# Antibody Fv substitutions against a bacterial antibiotic biosynthesis monooxygenase

Target sequence: MVIQYVRYKIEKEDAEKFIAAHRKASEELDNSEVCLGHELTQCEEDPERFILRIEWSSVEDHMNGFRKSVQFRKVFEQIGFFLDAVEEMNHYHLTDIASRRAKGNDIPLSGV

Starting Fv, numbered sequentially along each chain: VH: EVQLLESGGDLIQPGGSLRLSCAASGVTSSDHRDSWVRQAPGKGLEWVSIIRTGGRTYYADSVKGRFTISRDNSKNTLYLQMHSLRAEDTAVYYCARYYRESQESVWGKGTTVTVSS VL: DIVMTQSPSFLSASVGDRVTITCRASQGISDNIAWYQQKPGKAPKLLIQAADYLQSGVPSRFSGSGSGTEFTLTISSLQPEDFATYYCQQSLRSLTTFGQGTKVEIK

Every structure here is a prediction, and every binding outcome is inferred from those predictions rather than measured.

## Around target Glu11 and residues 81–87

The first mutant has asparagine in place of VH Arg52 and lysine in place of VL Asn32. Computed binding drops sharply from the starting baseline. VH Arg52 forms salt bridges with target Glu11 and Asp84, and VL Asn32 hydrogen-bonds to the backbone of target Leu83. The mutant cannot be placed reliably, so lost charge pairing is only a possible explanation.

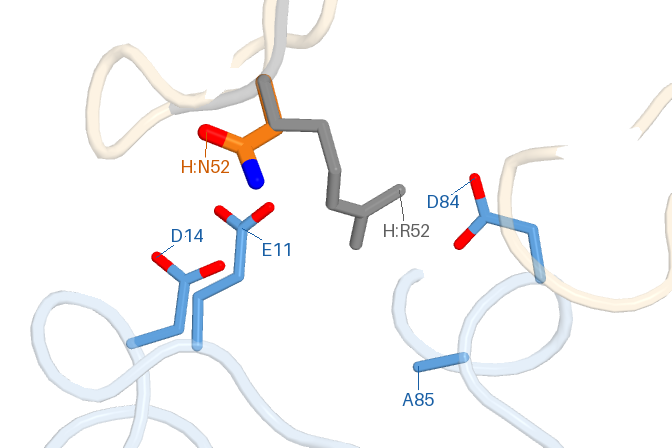
Asparagine in place of VH Arg52, overlaid on the starting pose, with the old side chain gray, the new one orange and target Glu11, Asp14, Asp84 and Ala85 blue. These views use one predicted model apiece and draw its polar contacts as dashes; the description keeps to bonds found in a majority of the models.

With threonine in place of VL Asn32 and phenylalanine in place of VL Leu92, the predicted effect is positive. Thr32 trades the hydrogen bond for packing against target Leu83, which may suit its methyl group. Phe92 lies against target Glu87 as leucine does, and the VH Arg56 backbone gains a hydrogen bond to target Glu11. Both substitutions enter the baseline, with their contributions unresolved.

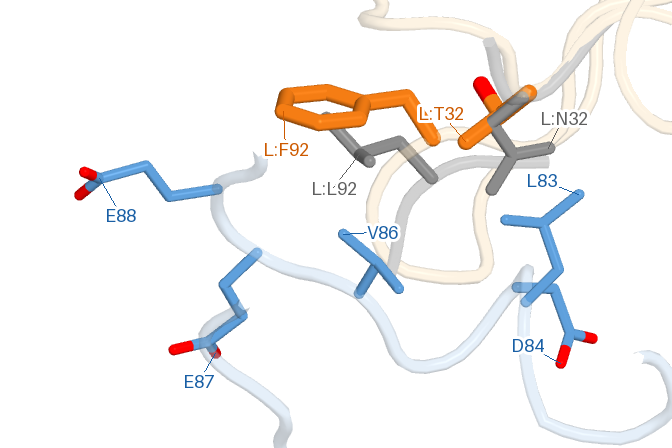
Threonine at VL 32 and phenylalanine at VL 92, with target Leu83, Val86 and Glu87.

Valine in place of both VH Gly55 and VH Tyr99 is predicted to be harmless, and the baseline stays. Position 55 remains peripheral, grazing target Glu11 and now Glu13, while position 99 loses its faint contact with target Phe81. The VH Arg56 backbone bond also disappears, which suggests that it matters little.

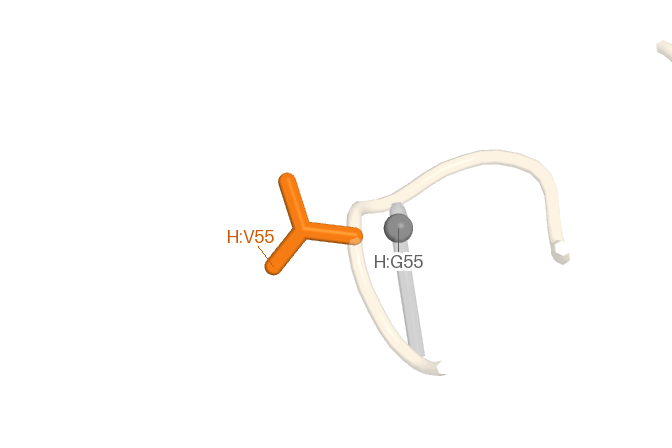
Valine in place of VH Gly55, with no target residue near enough to draw.

Tyrosine in place of VL Arg93, with asparagine in place of VL Ser94, is predicted to be very damaging. Tyr93 preserves arginine's packing and hydrogen bond at target Glu87. Asn94, however, loses serine's hydrogen bonds to the backbone of target Asp84. A small hydroxyl side chain may be what lets these backbones pair closely.

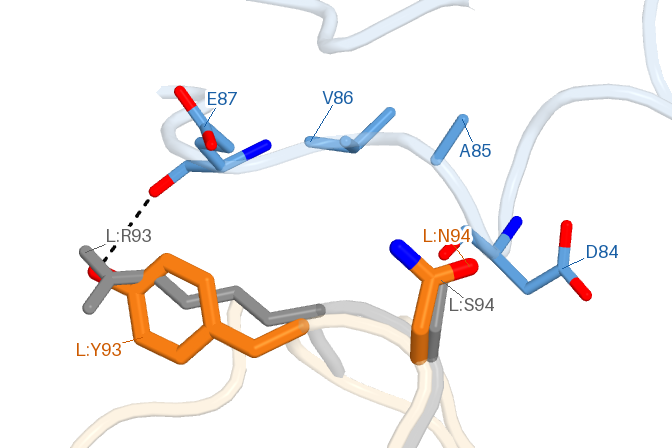
Tyrosine at VL 93 and asparagine at VL 94, beside target Asp84 through Glu87.

## Around target Phe76, Phe81 and Asp84

Lysine in place of both VH Arg33 and VH Thr53 leaves computed binding about level, and neither is kept. Like arginine, Lys33 forms a salt bridge with target Asp84 and bonds to the Phe81 backbone. Lys53 retains threonine's contact with target Asp14 and reaches Phe81, but nearby target Lys17 may repel it enough to offset that gain.

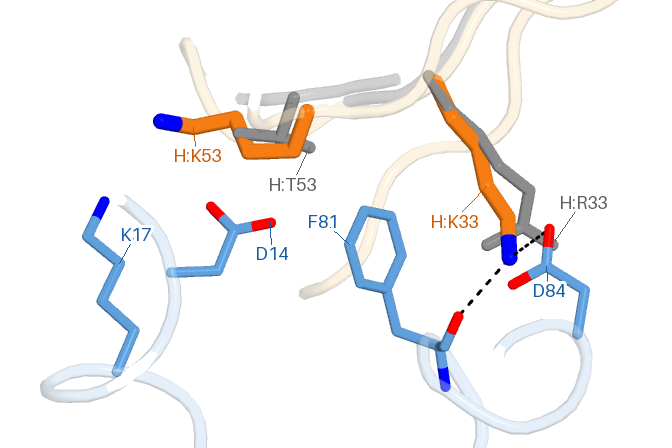
Lysines at VH 33 and 53, with target Asp14, Lys17, Phe81 and Asp84.

The next mutant carries methionine in place of VH Arg33 and tryptophan in place of VL Ala50. The predicted effect is strongly negative. Met33 touches target Phe81 but supplies neither the backbone hydrogen bond nor the Asp84 salt bridge. Trp50 reaches beyond target Phe76 to Phe72, Leu83, Val86 and Met89, while VL Thr32 loses its hold on Leu83. The missing charge, crowding by the indole, or both could outweigh the added hydrophobic contact.

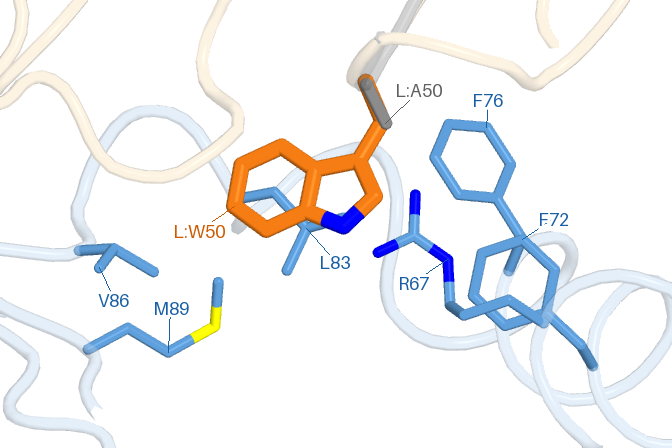
Tryptophan in place of VL Ala50, among target Arg67, Phe72, Phe76, Leu83, Val86 and Met89.

Computed binding goes down with glycine in place of VL Ala50 and leucine in place of VL Arg93. Gly50 keeps the backbone bond to target Arg67 but has no methyl to rest on Phe76. Leu93 still lies against target Glu87 without bonding to its backbone. Either loss could contribute, as could the reduced packing of VH Arg33 against target Asp84.

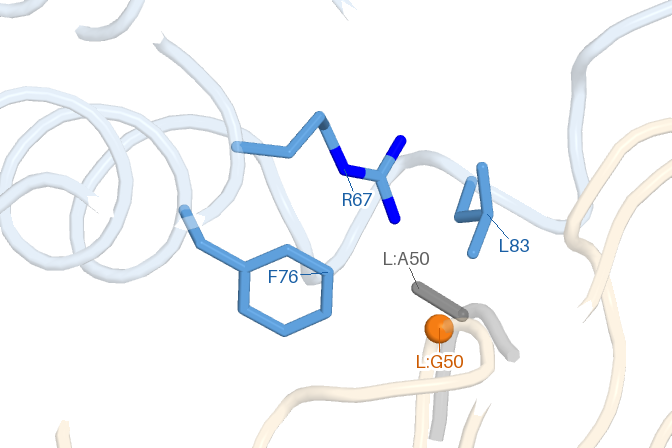
Glycine in place of VL Ala50, near target Arg67, Phe76 and Leu83.

## VL CDR1 and target Leu83, Val86 and Met89

Tyrosine in place of VL Thr32, together with methionine in place of VL Gln49, is predicted to be very harmful. Met49, in the framework, meets target Phe76 just as glutamine does. Tyr32 extends from target Leu83 to Val86 and Met89, while the backbones of VH Gly54 and Arg56 lose their bonds to target Glu11. The larger ring may shift how the Fv sits.

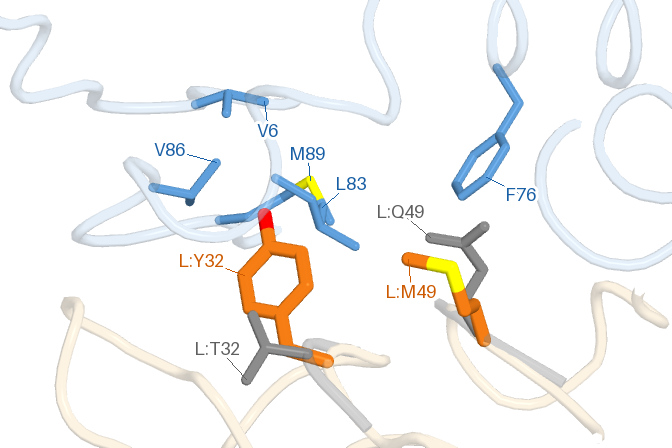
Tyrosine at VL 32 and methionine at VL 49, with target Phe76, Leu83, Val86 and Met89.

With leucine in place of VL Ser30 and tyrosine in place of VL Thr32, computed binding falls steeply. Leu30 packs against target Met89, which serine only brushes. Tyr32 spreads over the same patch as before, and the same VH bonds to target Glu11 vanish. Tyrosine is the likely common cause, although it is never tested alone.

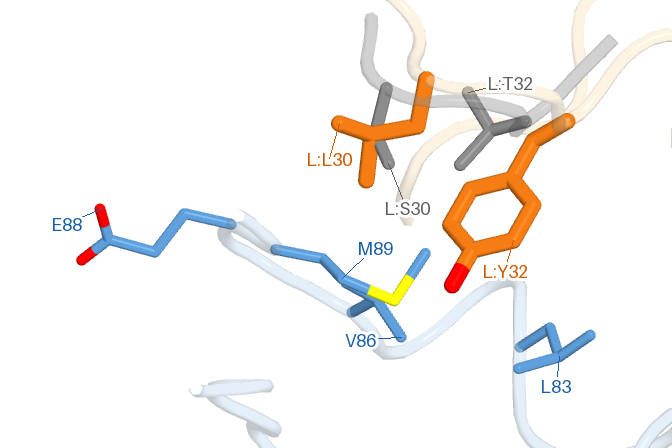
Leucine at VL 30 and tyrosine at VL 32, with target Leu83, Val86 and Met89.

## Target Phe81 and the interface edges

For tryptophan in place of VH Tyr98 and alanine in place of VL Asp52, the predicted effect is negative. Trp98 gives up most of tyrosine's contact with target Phe81, and Ala52 cannot replace aspartate's salt bridge to target Arg67. Aromatic fit and charge pairing suffer together, so either may be responsible.

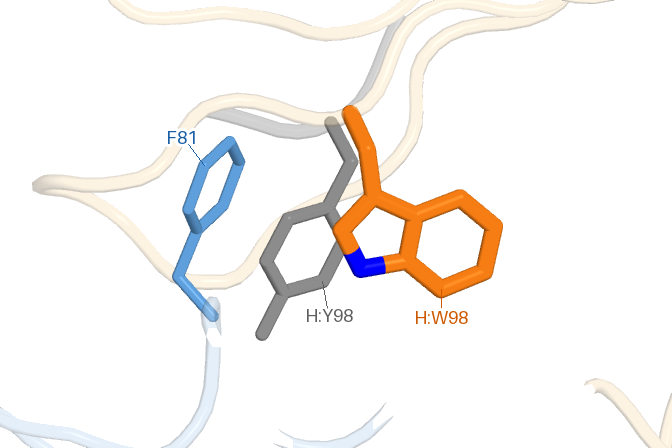
Tryptophan in place of VH Tyr98, beside target Phe81.

Lysine in place of VH Arg33, with tryptophan in place of VH Thr53, is predicted to be tolerated without gain, so the baseline holds. Lys33 again preserves arginine's polar contacts. Trp53 extends from target Asp14 across Lys17, Phe81 and Phe82, while VH Asp31 stops packing against Lys17. Covering more of this surface seems to bring no net benefit.

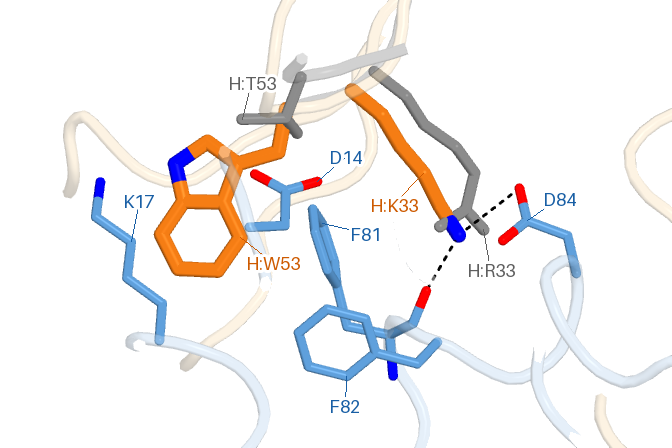
Lysine at VH 33 and tryptophan at VH 53, with target Asp14, Lys17, Phe81, Phe82 and Asp84.

Alanine in place of VH Gly55 and aspartate in place of VL Ser30 send computed binding down. Ala55 only skims target Glu11, as glycine does, whereas Asp30 comes into closer contact with target Met89. Since VH 55 tolerates valine, suspicion falls on the aspartate, whose charge may be poorly accommodated beside a nonpolar side chain.

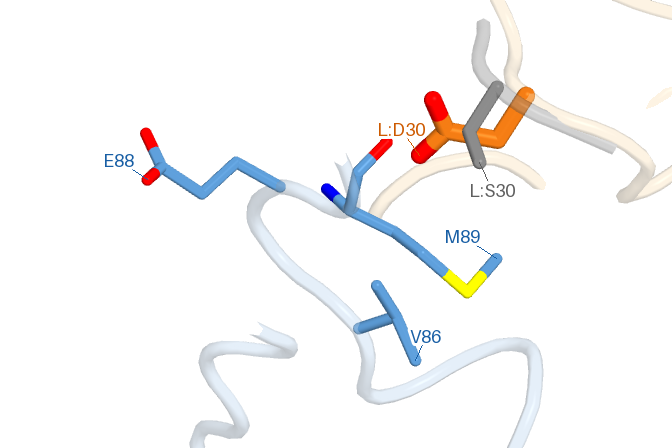
Aspartate in place of VL Ser30, near target Val86, Glu88 and Met89.

## The CDR3 loops and their CDR1 neighbours

Lysine in place of VH Arg33, paired with leucine in place of VH Gln103, is predicted to be advantageous. Both join the baseline. Lys33 maintains the polar links to target Phe81 and Asp84. Where glutamine lies against target Phe76 and Glu77, Leu103 settles among Phe76, Gly80 and Phe81, a nonpolar site suited to its branched side chain. Earlier Lys33 mutants are neutral, which points toward leucine without isolating it.

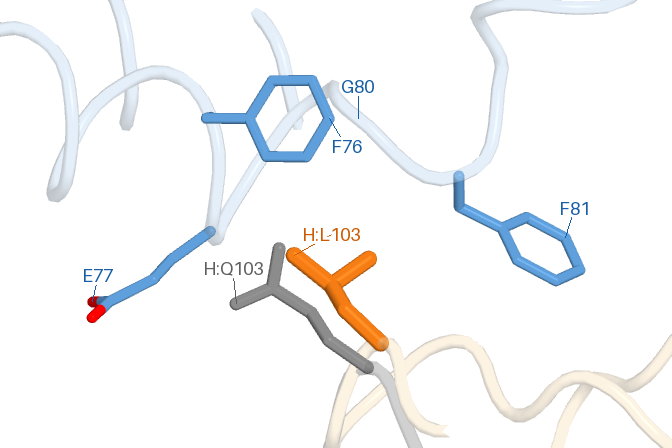
Leucine in place of VH Gln103, with target Phe76, Glu77, Gly80 and Phe81.

With glycine in place of VL Ser30 and leucine in place of VL Phe92, computed binding goes up, and this mutant becomes the baseline. Gly30, like serine, hardly reaches target Met89. The restored Leu92 contacts target Val86 as well as Glu87, and VL Thr32 also reaches Val86. Smaller side chains may allow a closer fit here, even though VH Arg56 loses its salt bridge to target Glu11 and VH Arg100 approaches the like-charged target Lys17.

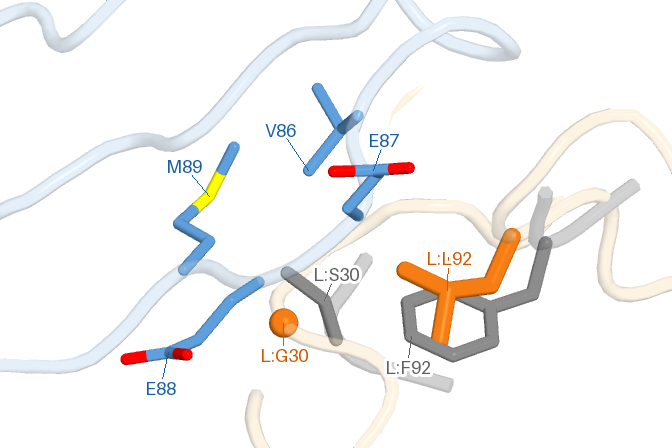
Glycine at VL 30 and leucine at VL 92, beside target Val86 through Met89.

Phenylalanine in place of VH Leu103 and threonine in place of VL Ser91 have a roughly neutral predicted effect and are not retained. Phe103 leaves leucine's nonpolar site for target Glu77, while Thr91 firms up a marginal contact with target Asp84. VL Asp31 gains packing against target Arg67, and VL Tyr53 gains a hydrogen bond to Glu77. These gains may balance the loss.

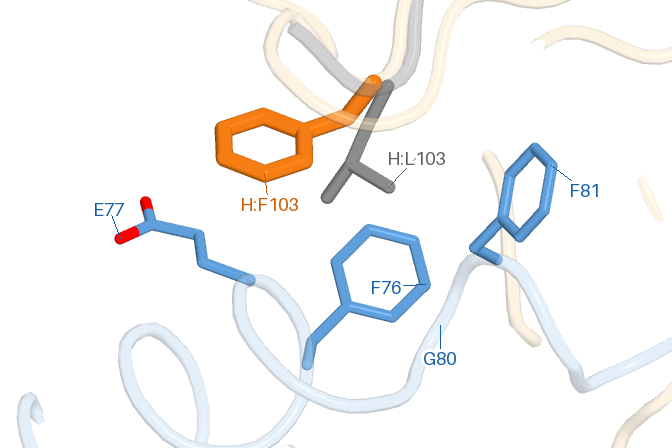
Phenylalanine in place of VH Leu103, with target Phe76, Glu77, Gly80 and Phe81.

Histidine in place of VH Lys33, with leucine in place of VH Arg100, is predicted to be harmful. Both new residues touch target Phe81, and Leu100 removes the positive charge near target Lys17. His33, shorter than lysine and mostly uncharged, loses the salt bridge to target Asp84 and the bond to the Phe81 backbone. That loss probably dominates, consistent with the Met33 mutant.

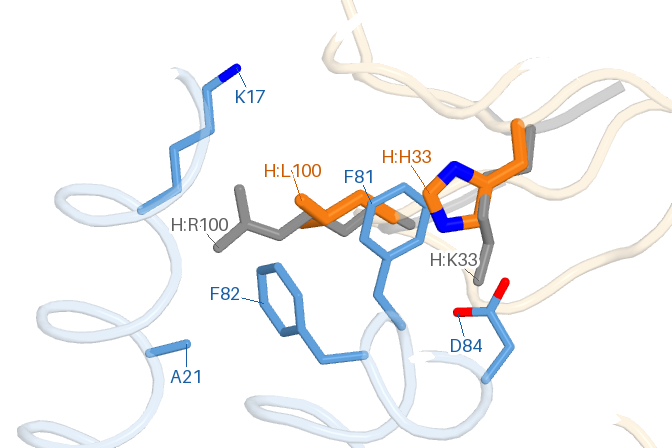
Histidine at VH 33 and leucine at VH 100, with target Lys17, Phe81 and Asp84.

## The whole interface

The best design differs from the start by VH Lys33, VH Leu103, VL Gly30 and VL Thr32. Its computed binding is far stronger, and its interface is predicted with confidence.

Final sequence: VH: EVQLLESGGDLIQPGGSLRLSCAASGVTSSDHKDSWVRQAPGKGLEWVSIIRTGGRTYYADSVKGRFTISRDNSKNTLYLQMHSLRAEDTAVYYCARYYRESLESVWGKGTTVTVSS VL: DIVMTQSPSFLSASVGDRVTITCRASQGIGDTIAWYQQKPGKAPKLLIQAADYLQSGVPSRFSGSGSGTEFTLTISSLQPEDFATYYCQQSLRSLTTFGQGTKVEIK

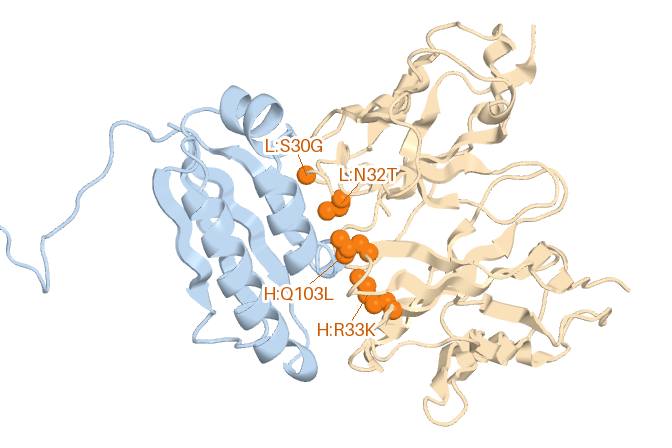
The final complex, with the target pale blue, the binder pale orange and side chains that differ from the start as orange spheres.

The predictions favor a binder that covers the target's hydrophobic residues with well-fitting side chains and pairs the surrounding charges. Leucine at VH 103 suits target Phe76 and Phe81, supported by VH Tyr98 and VL Ala50. Around target Leu83, Val86 and Met89, the preferred VL combination is glycine at 30, threonine at 32 and leucine at 92.

At target Asp84, they favor a long, positive side chain at VH 33, either lysine or arginine, with VL Ser94 bonding to the target backbone. The best model also keeps VH Arg52 paired with target Glu11 and Asp84, VL Asp52 paired with target Arg67, and VL Arg93 bonded to the backbone of target Glu87.

The predictions argue against removing those polar contacts, adding large aromatics at VL 32 or 50, or placing aspartate at VL 30. Extra bulk at VH 53 or 55 appears tolerated but unrewarded. Because the substitutions come in pairs, each single-position preference remains an inference.